# Side-chain swaps in an antibody against LSM6A

The antibody covered a patch of β-strands on LSM6A, an Sm-like protein from seed plants, along with nearby loops and a short helical stretch. Aromatic rings shared this surface with aspartates, asparagines and an arginine. The structures here were computed rather than measured, so every effect on binding is a prediction too.

Target sequence: MSGVEEKVSGTTKTPADFLKSIRGRPVVVKLNSGVDYRGTLTCLDGYMNIAMEQTEEYVNGQLKNKYGDAFIRGNNVLYISTVNMTVADGA

Starting antibody Fv: VH: EVQLVESGGALVQPGRSLRLSCAASGFTFSNSRMHWVRQAPGKGLEWVSGINQDGGGTGYADSVKGRFTISRDNAKNSLYLQVNSLRAEDTALYYCVKEPGIYGRGPHGGIVEEYWGQGTLVTVSS VL: DIVMTQFPLSLPVTPGEPASISCRSSQSLQYSSSISLLDWYLQKPGQSPQLLIYLASNRVSGVPDRFSGSGSGTDFTLKISRVEAEDVGVYYCMQFSKHYTFGQGTRLEIK

Antibody residues are labelled heavy or light and numbered sequentially along each chain. At the start, heavy CDR3 formed backbone hydrogen bonds along the target from Gly68 to Arg73, and heavy Glu99 made a salt bridge with target Arg73. Light-chain residues gathered around target Phe71. Each variant was compared with the working design, the best one so far.

## Heavy G106Y

Built from the starting design, heavy G106Y was predicted to be a much weaker binder. The glycine had only grazed target Tyr67, and with tyrosine the antibody could not be placed reliably. The loop may have needed glycine's small size or backbone freedom. The swap was dropped.

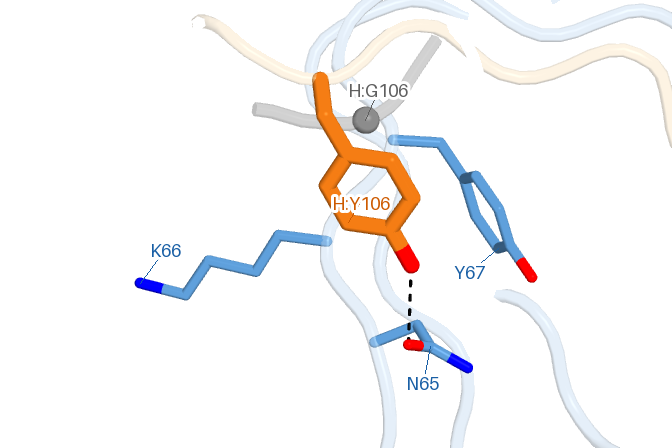
Heavy G106Y near target Asn65, Lys66 and Tyr67, with the old side chain gray, the new one orange and target residues blue. The close-ups each come from a single predicted structure, whose polar contacts are dashed; the text counts only contacts that most of the models share.

## Heavy R105K / light Y31F

This pair probably made a better binder in the model, and it became the working design. Heavy Lys105 kept the backbone hydrogen bonds to target Gly68 and Asp69 but lost arginine's salt bridge to Asp69.

Light Phe31 gave up tyrosine's hydrogen bonds to the backbone of target Cys43 and Asn49, while extending its packing to Ile50 and Ala51. That patch may favor a plain hydrophobic ring, though this variant alone could not separate the swaps.

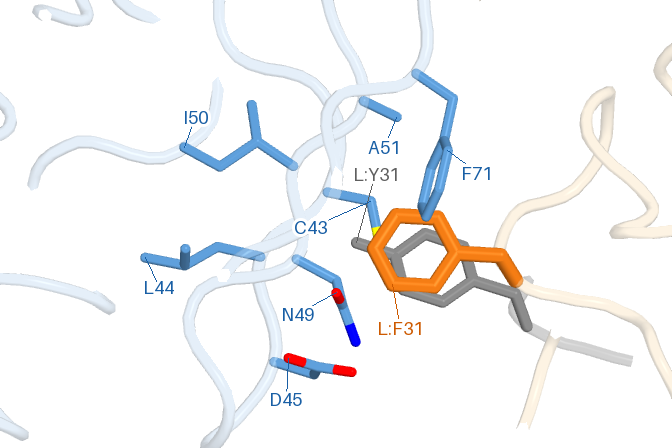
Light Y31F among target Cys43, Asn49, Ile50, Ala51 and Phe71.

## Heavy H108Q

With heavy H108Q, the predicted interaction was reinforced, and the swap was carried forward. Neither histidine nor glutamine made lasting contact with the target. Elsewhere, heavy Ile111 gained packing against target Tyr67 and light Phe31 against target Leu44, while light Ile35 lost touch with target Phe71. An indirect effect on loop shape is possible, but the contacts gave no clear explanation.

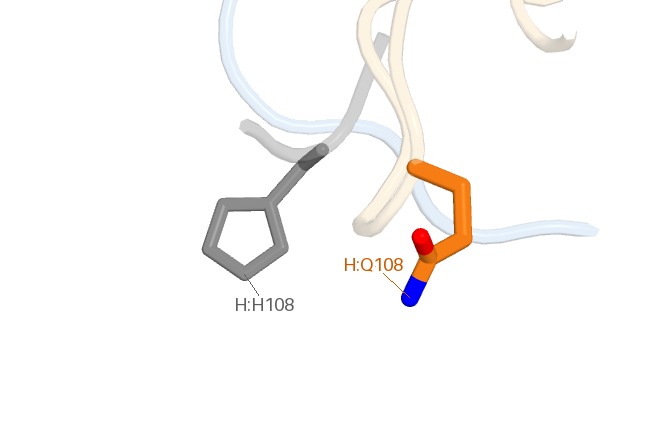
Heavy H108Q, with the old binder laid onto the new pose and no target residue close enough to draw.

## Heavy K105R

Per the model, heavy K105R probably did not alter affinity, so lysine stayed. Arginine restored the salt bridge to target Asp69 and kept the same backbone hydrogen bonds. The bridge apparently added little, perhaps because water competes well for exposed charges. This reversal also suggested that light Y31F had driven the earlier pair's gain.

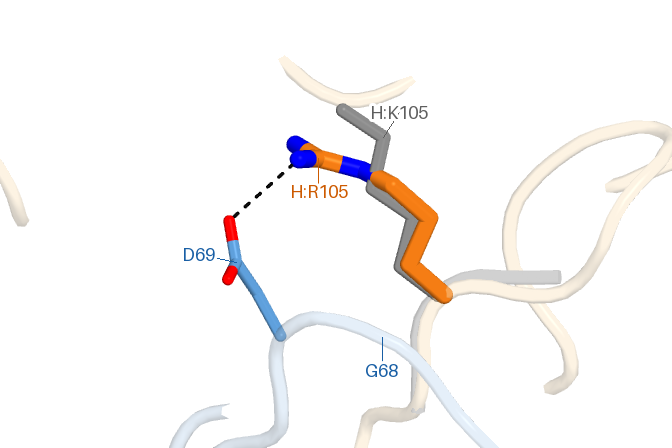
Heavy K105R beside target Gly68 and Asp69.

## Heavy I102V

The heavy I102V variant came out as a far weaker binder in the prediction and was set aside. Isoleucine had nestled among target Tyr37, Tyr67, Ala70 and Ile72. Valine, one carbon smaller, no longer reached Ala70, suggesting that this hydrophobic site needed a close fit.

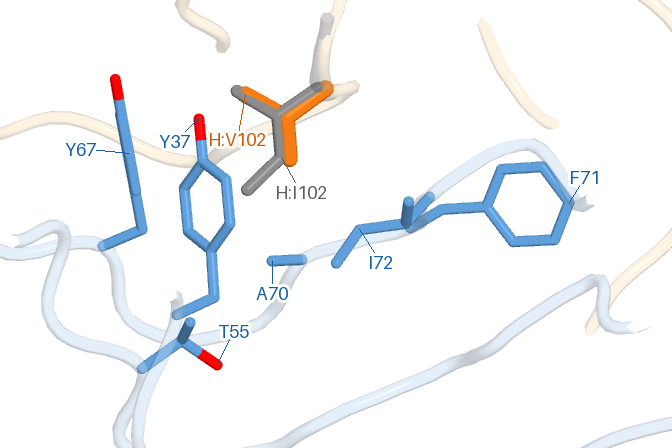
Heavy I102V among target Tyr37, Tyr67, Ala70 and Ile72.

## Heavy P100G/I111V

Heavy P100G/I111V was expected to bind much worse and was not kept. Heavy Pro100 had only brushed target Asn76, while heavy Ile111 had rested against target Tyr67. The variant yielded no dependable binding arrangement. Glycine could have loosened the loop and valine could have reduced packing, but their effects could not be separated.

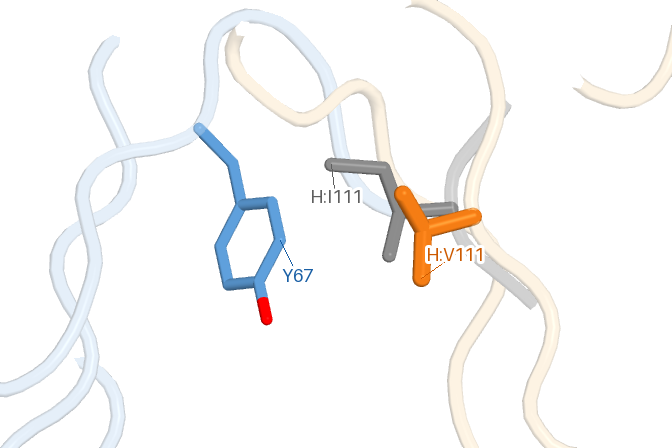
Heavy I111V beside target Tyr67.

## Heavy P100L

Heavy P100L severely undermined the modelled interaction, so proline stayed. Despite proline's marginal contact with target Asn76, replacing it again left the antibody's placement uncertain. Its ring restricts the backbone and may have held heavy CDR3 in shape, which neither leucine nor glycine would do as well.

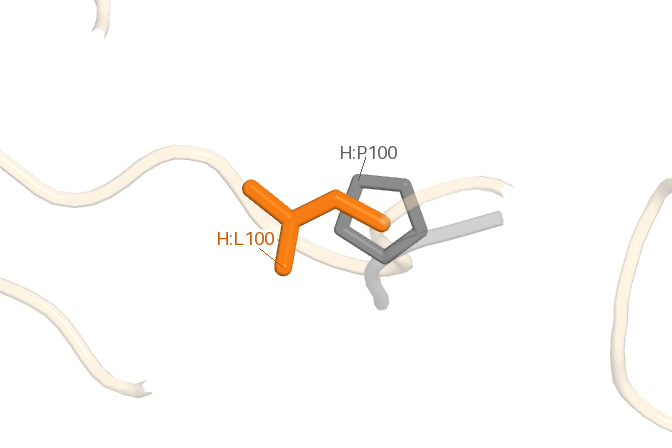
Heavy P100L, with no target residue near enough to show.

## Heavy Y103F

According to the model, heavy Y103F probably lowered affinity sharply, and it was dropped. Phenylalanine preserved both the backbone hydrogen bond to target Phe71 and the packing against Phe71 and Arg73. Only the hydroxyl was removed, and the contacts did not explain so large a loss.

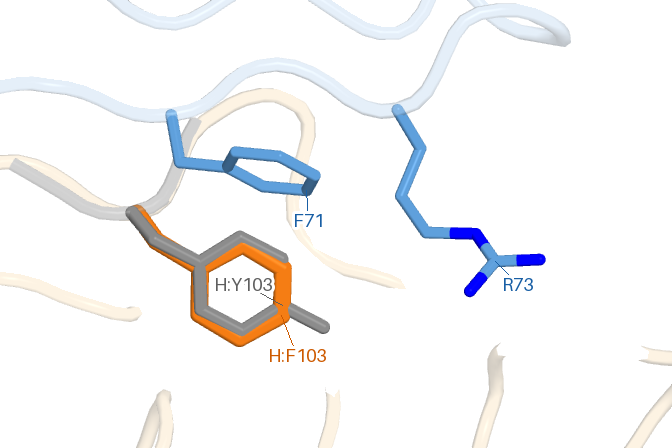
Heavy Y103F beside target Phe71 and Arg73.

## Light F31L

Against the working design, light F31L was the weaker predicted binder, so phenylalanine remained. Leucine still touched target Cys43, Asp45, Asn49 and Phe71, but lost Leu44 and Ile50. Being hydrophobic was seemingly not enough, as the broad ring covered more of this patch.

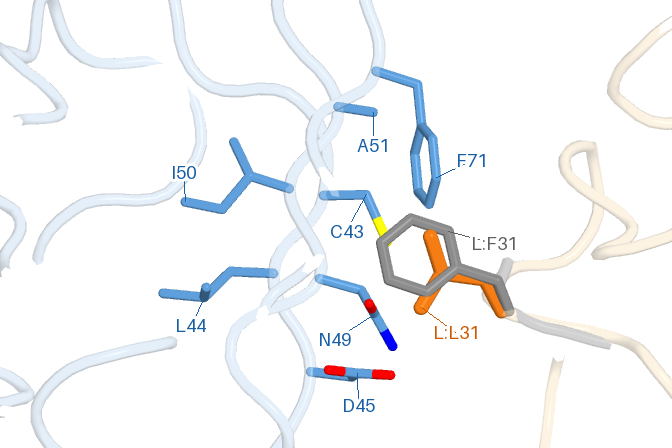
Light F31L among target Cys43, Leu44, Asp45, Asn49, Ile50 and Phe71.

## Heavy Y103H

Heavy Y103H was modelled as a far worse binder and was discarded. Histidine held the backbone bond and packing with target Phe71 but no longer lay against Arg73. Among other changes, heavy Lys105 lost its backbone bond to target Gly68. The smaller, more polar ring may have supported this stretch of loop less well.

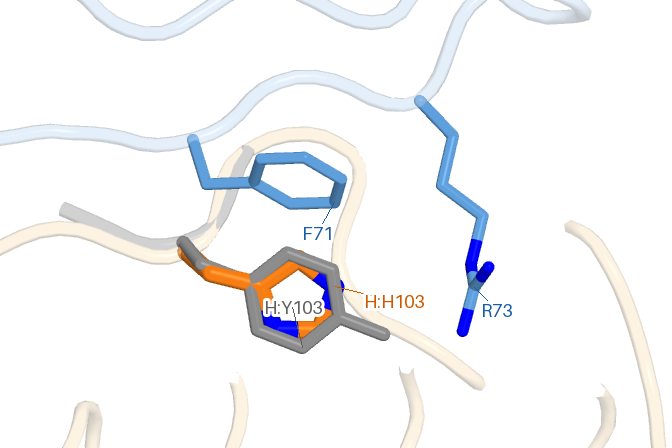
Heavy Y103H next to target Phe71 and Arg73.

## Heavy Y103G

With heavy Y103G, the computed interaction was greatly weakened, and tyrosine stayed. Glycine removed the ring that had met target Phe71 and Arg73, and no trustworthy pose emerged. Together, the swaps here suggested that the whole tyrosine mattered, hydroxyl included.

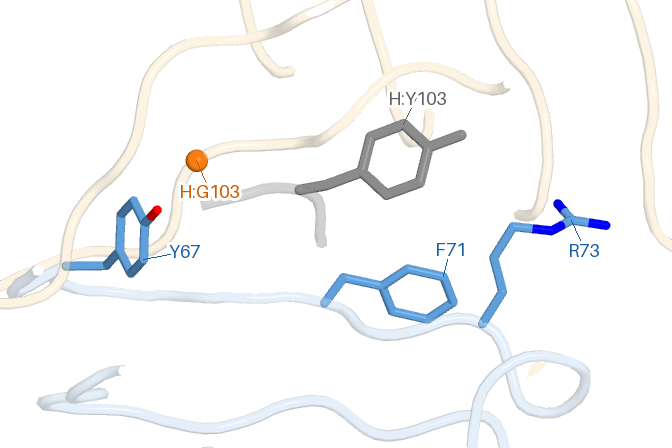
Heavy Y103G laid onto the earlier design's pose, near target Tyr67, Phe71 and Arg73.

## Heavy G104L

Per the model, heavy G104L probably boosted affinity, and it joined the working design. Glycine had only skimmed target Tyr67, Asp69 and Ala70, whereas leucine settled against Tyr37 and Tyr67. It plausibly filled unused space beside those rings.

Other contacts shifted as well. Heavy Gln53 and Glu99 gained hydrogen bonds to target Asn75, Glu99 lost its bond to target Asn76, and heavy Ile102 stopped packing against target Tyr67 and Ala70.

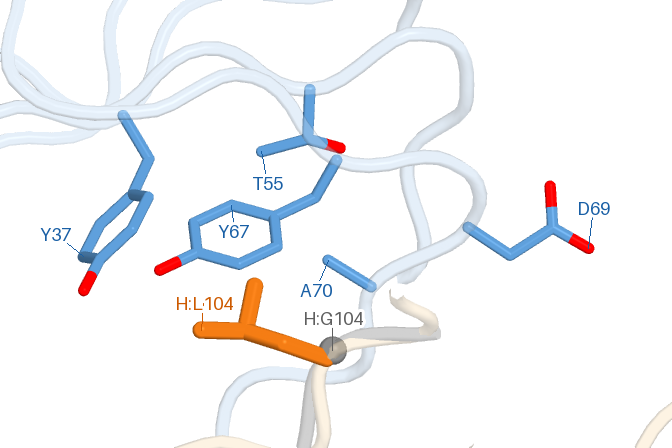
Heavy G104L near target Tyr37, Tyr67, Asp69 and Ala70.

## Light I35A/F96Y

The light I35A/F96Y variant was predicted to bind far more weakly and was left behind. Light Ile35 had scarcely reached target Ala51, and alanine made no consistent contact. Light Tyr96 lay against target Arg73, as phenylalanine had. Heavy Gln53 and Glu99 lost hydrogen bonds to target Asn75, which may have contributed, but neither swap could be singled out.

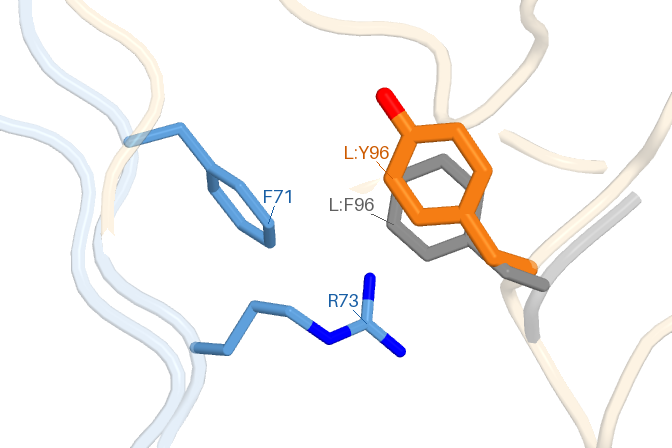
Light F96Y beside target Phe71 and Arg73.

## Light L37I/L55M

Light L37I/L55M was probably neutral for predicted binding, and both leucines stayed. Isoleucine and methionine pressed against target Phe71 as the originals had, so these positions seemed to accept similarly sized hydrophobic side chains.

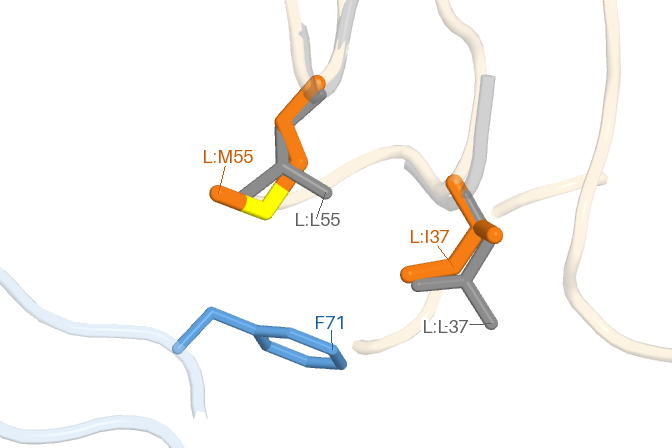
Light L37I/L55M around target Phe71.

## Heavy K105L

Heavy K105L badly undermined the predicted interaction and was dropped. Leucine kept the backbone bond and packing with target Asp69 and reached Ala70, but lost the backbone bond to Gly68. The pose shifted, and heavy Gln53 and Glu99 lost their hydrogen bonds to target Asn75. Since lysine and arginine had performed alike, a long, positive side chain probably suited this spot beside an aspartate, even without a steady salt bridge.

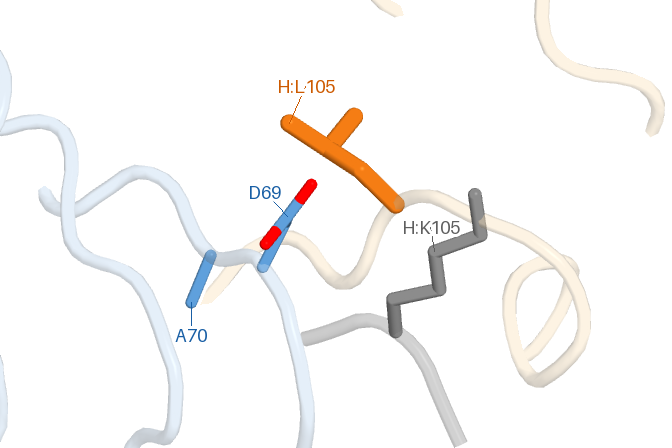
Heavy K105L beside target Asp69 and Ala70.

## Heavy I102F

In the model, heavy I102F probably cut affinity steeply, so isoleucine remained. The ring kept contact with target Ile72 but traded target Tyr37 for target Leu31. With both smaller valine and larger phenylalanine disfavored, the site appeared to select for isoleucine's size and shape.

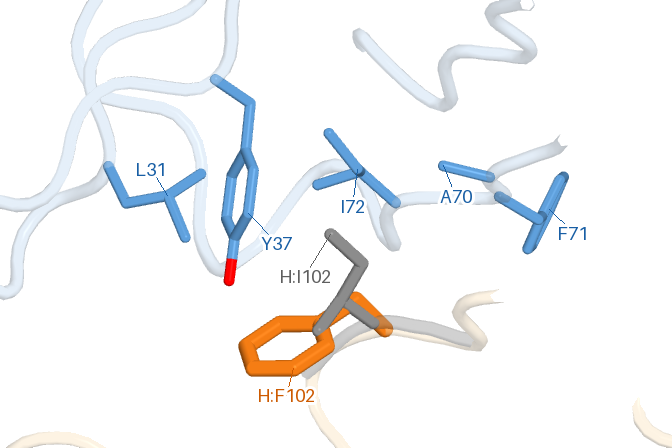
Heavy I102F among target Leu31, Tyr37 and Ile72.

## Light Y100F

The light Y100F variant was predicted to be neither stronger nor weaker, and the working design stood. Tyrosine had hydrogen-bonded to target Arg73, while phenylalanine made no persistent contact. That bond apparently contributed little, perhaps because Arg73 had other partners.

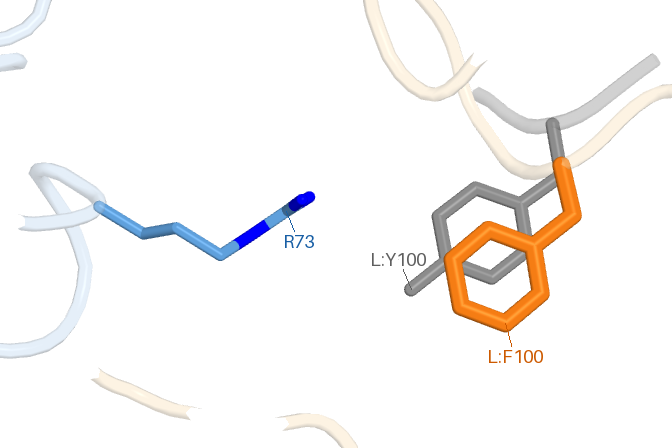
Light Y100F near target Arg73.

## Heavy G104L/R105K/H108Q / light Y31F

The best design overall carried heavy G104L/R105K/H108Q and light Y31F. It was predicted to bind far better than the starting antibody, with a confidently modelled interface.

Final sequences: VH: EVQLVESGGALVQPGRSLRLSCAASGFTFSNSRMHWVRQAPGKGLEWVSGINQDGGGTGYADSVKGRFTISRDNAKNSLYLQVNSLRAEDTALYYCVKEPGIYLKGPQGGIVEEYWGQGTLVTVSS VL: DIVMTQFPLSLPVTPGEPASISCRSSQSLQFSSSISLLDWYLQKPGQSPQLLIYLASNRVSGVPDRFSGSGSGTDFTLKISRVEAEDVGVYYCMQFSKHYTFGQGTRLEIK

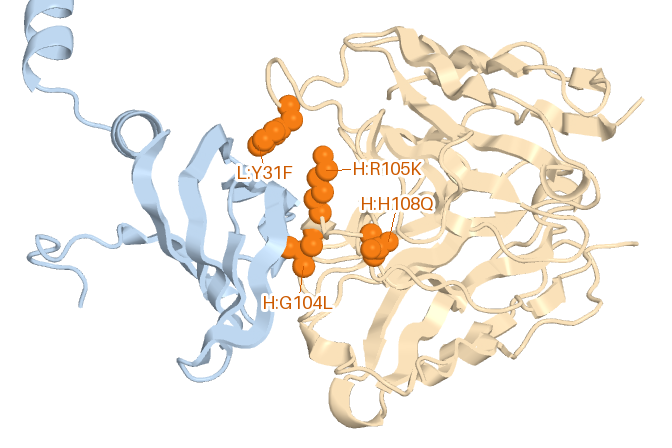
The final complex, with the target pale blue, the binder pale orange and side chains that differ from the start as orange spheres.

## What LSM6A wants from a binder

The predictions favored a heavy CDR3 bonded backbone to backbone along target Gly68 to Arg73, with heavy Glu99 retained opposite Arg73. Within that loop, they preferred isoleucine at 102 against target Tyr37 and Ile72, tyrosine at 103 against Phe71 and Arg73, leucine at 104 against Tyr37 and Tyr67, and lysine or arginine at 105 beside Asp69. Glutamine was favored over histidine at heavy 108 despite making no steady contact.

On the light chain, they favored phenylalanine at 31 over the target patch around Cys43, Leu44 and Ile50. Light 37 and 55 tolerated other hydrophobic side chains around target Phe71, and the hydroxyl of light Tyr100 appeared dispensable.

The predictions argued against resizing heavy Ile102, replacing heavy Tyr103, putting leucine at heavy 105 or light 31, and combining light I35A with F96Y. They also favored keeping heavy Pro100 and Gly106, which hardly touched the target but may have shaped the loop that did.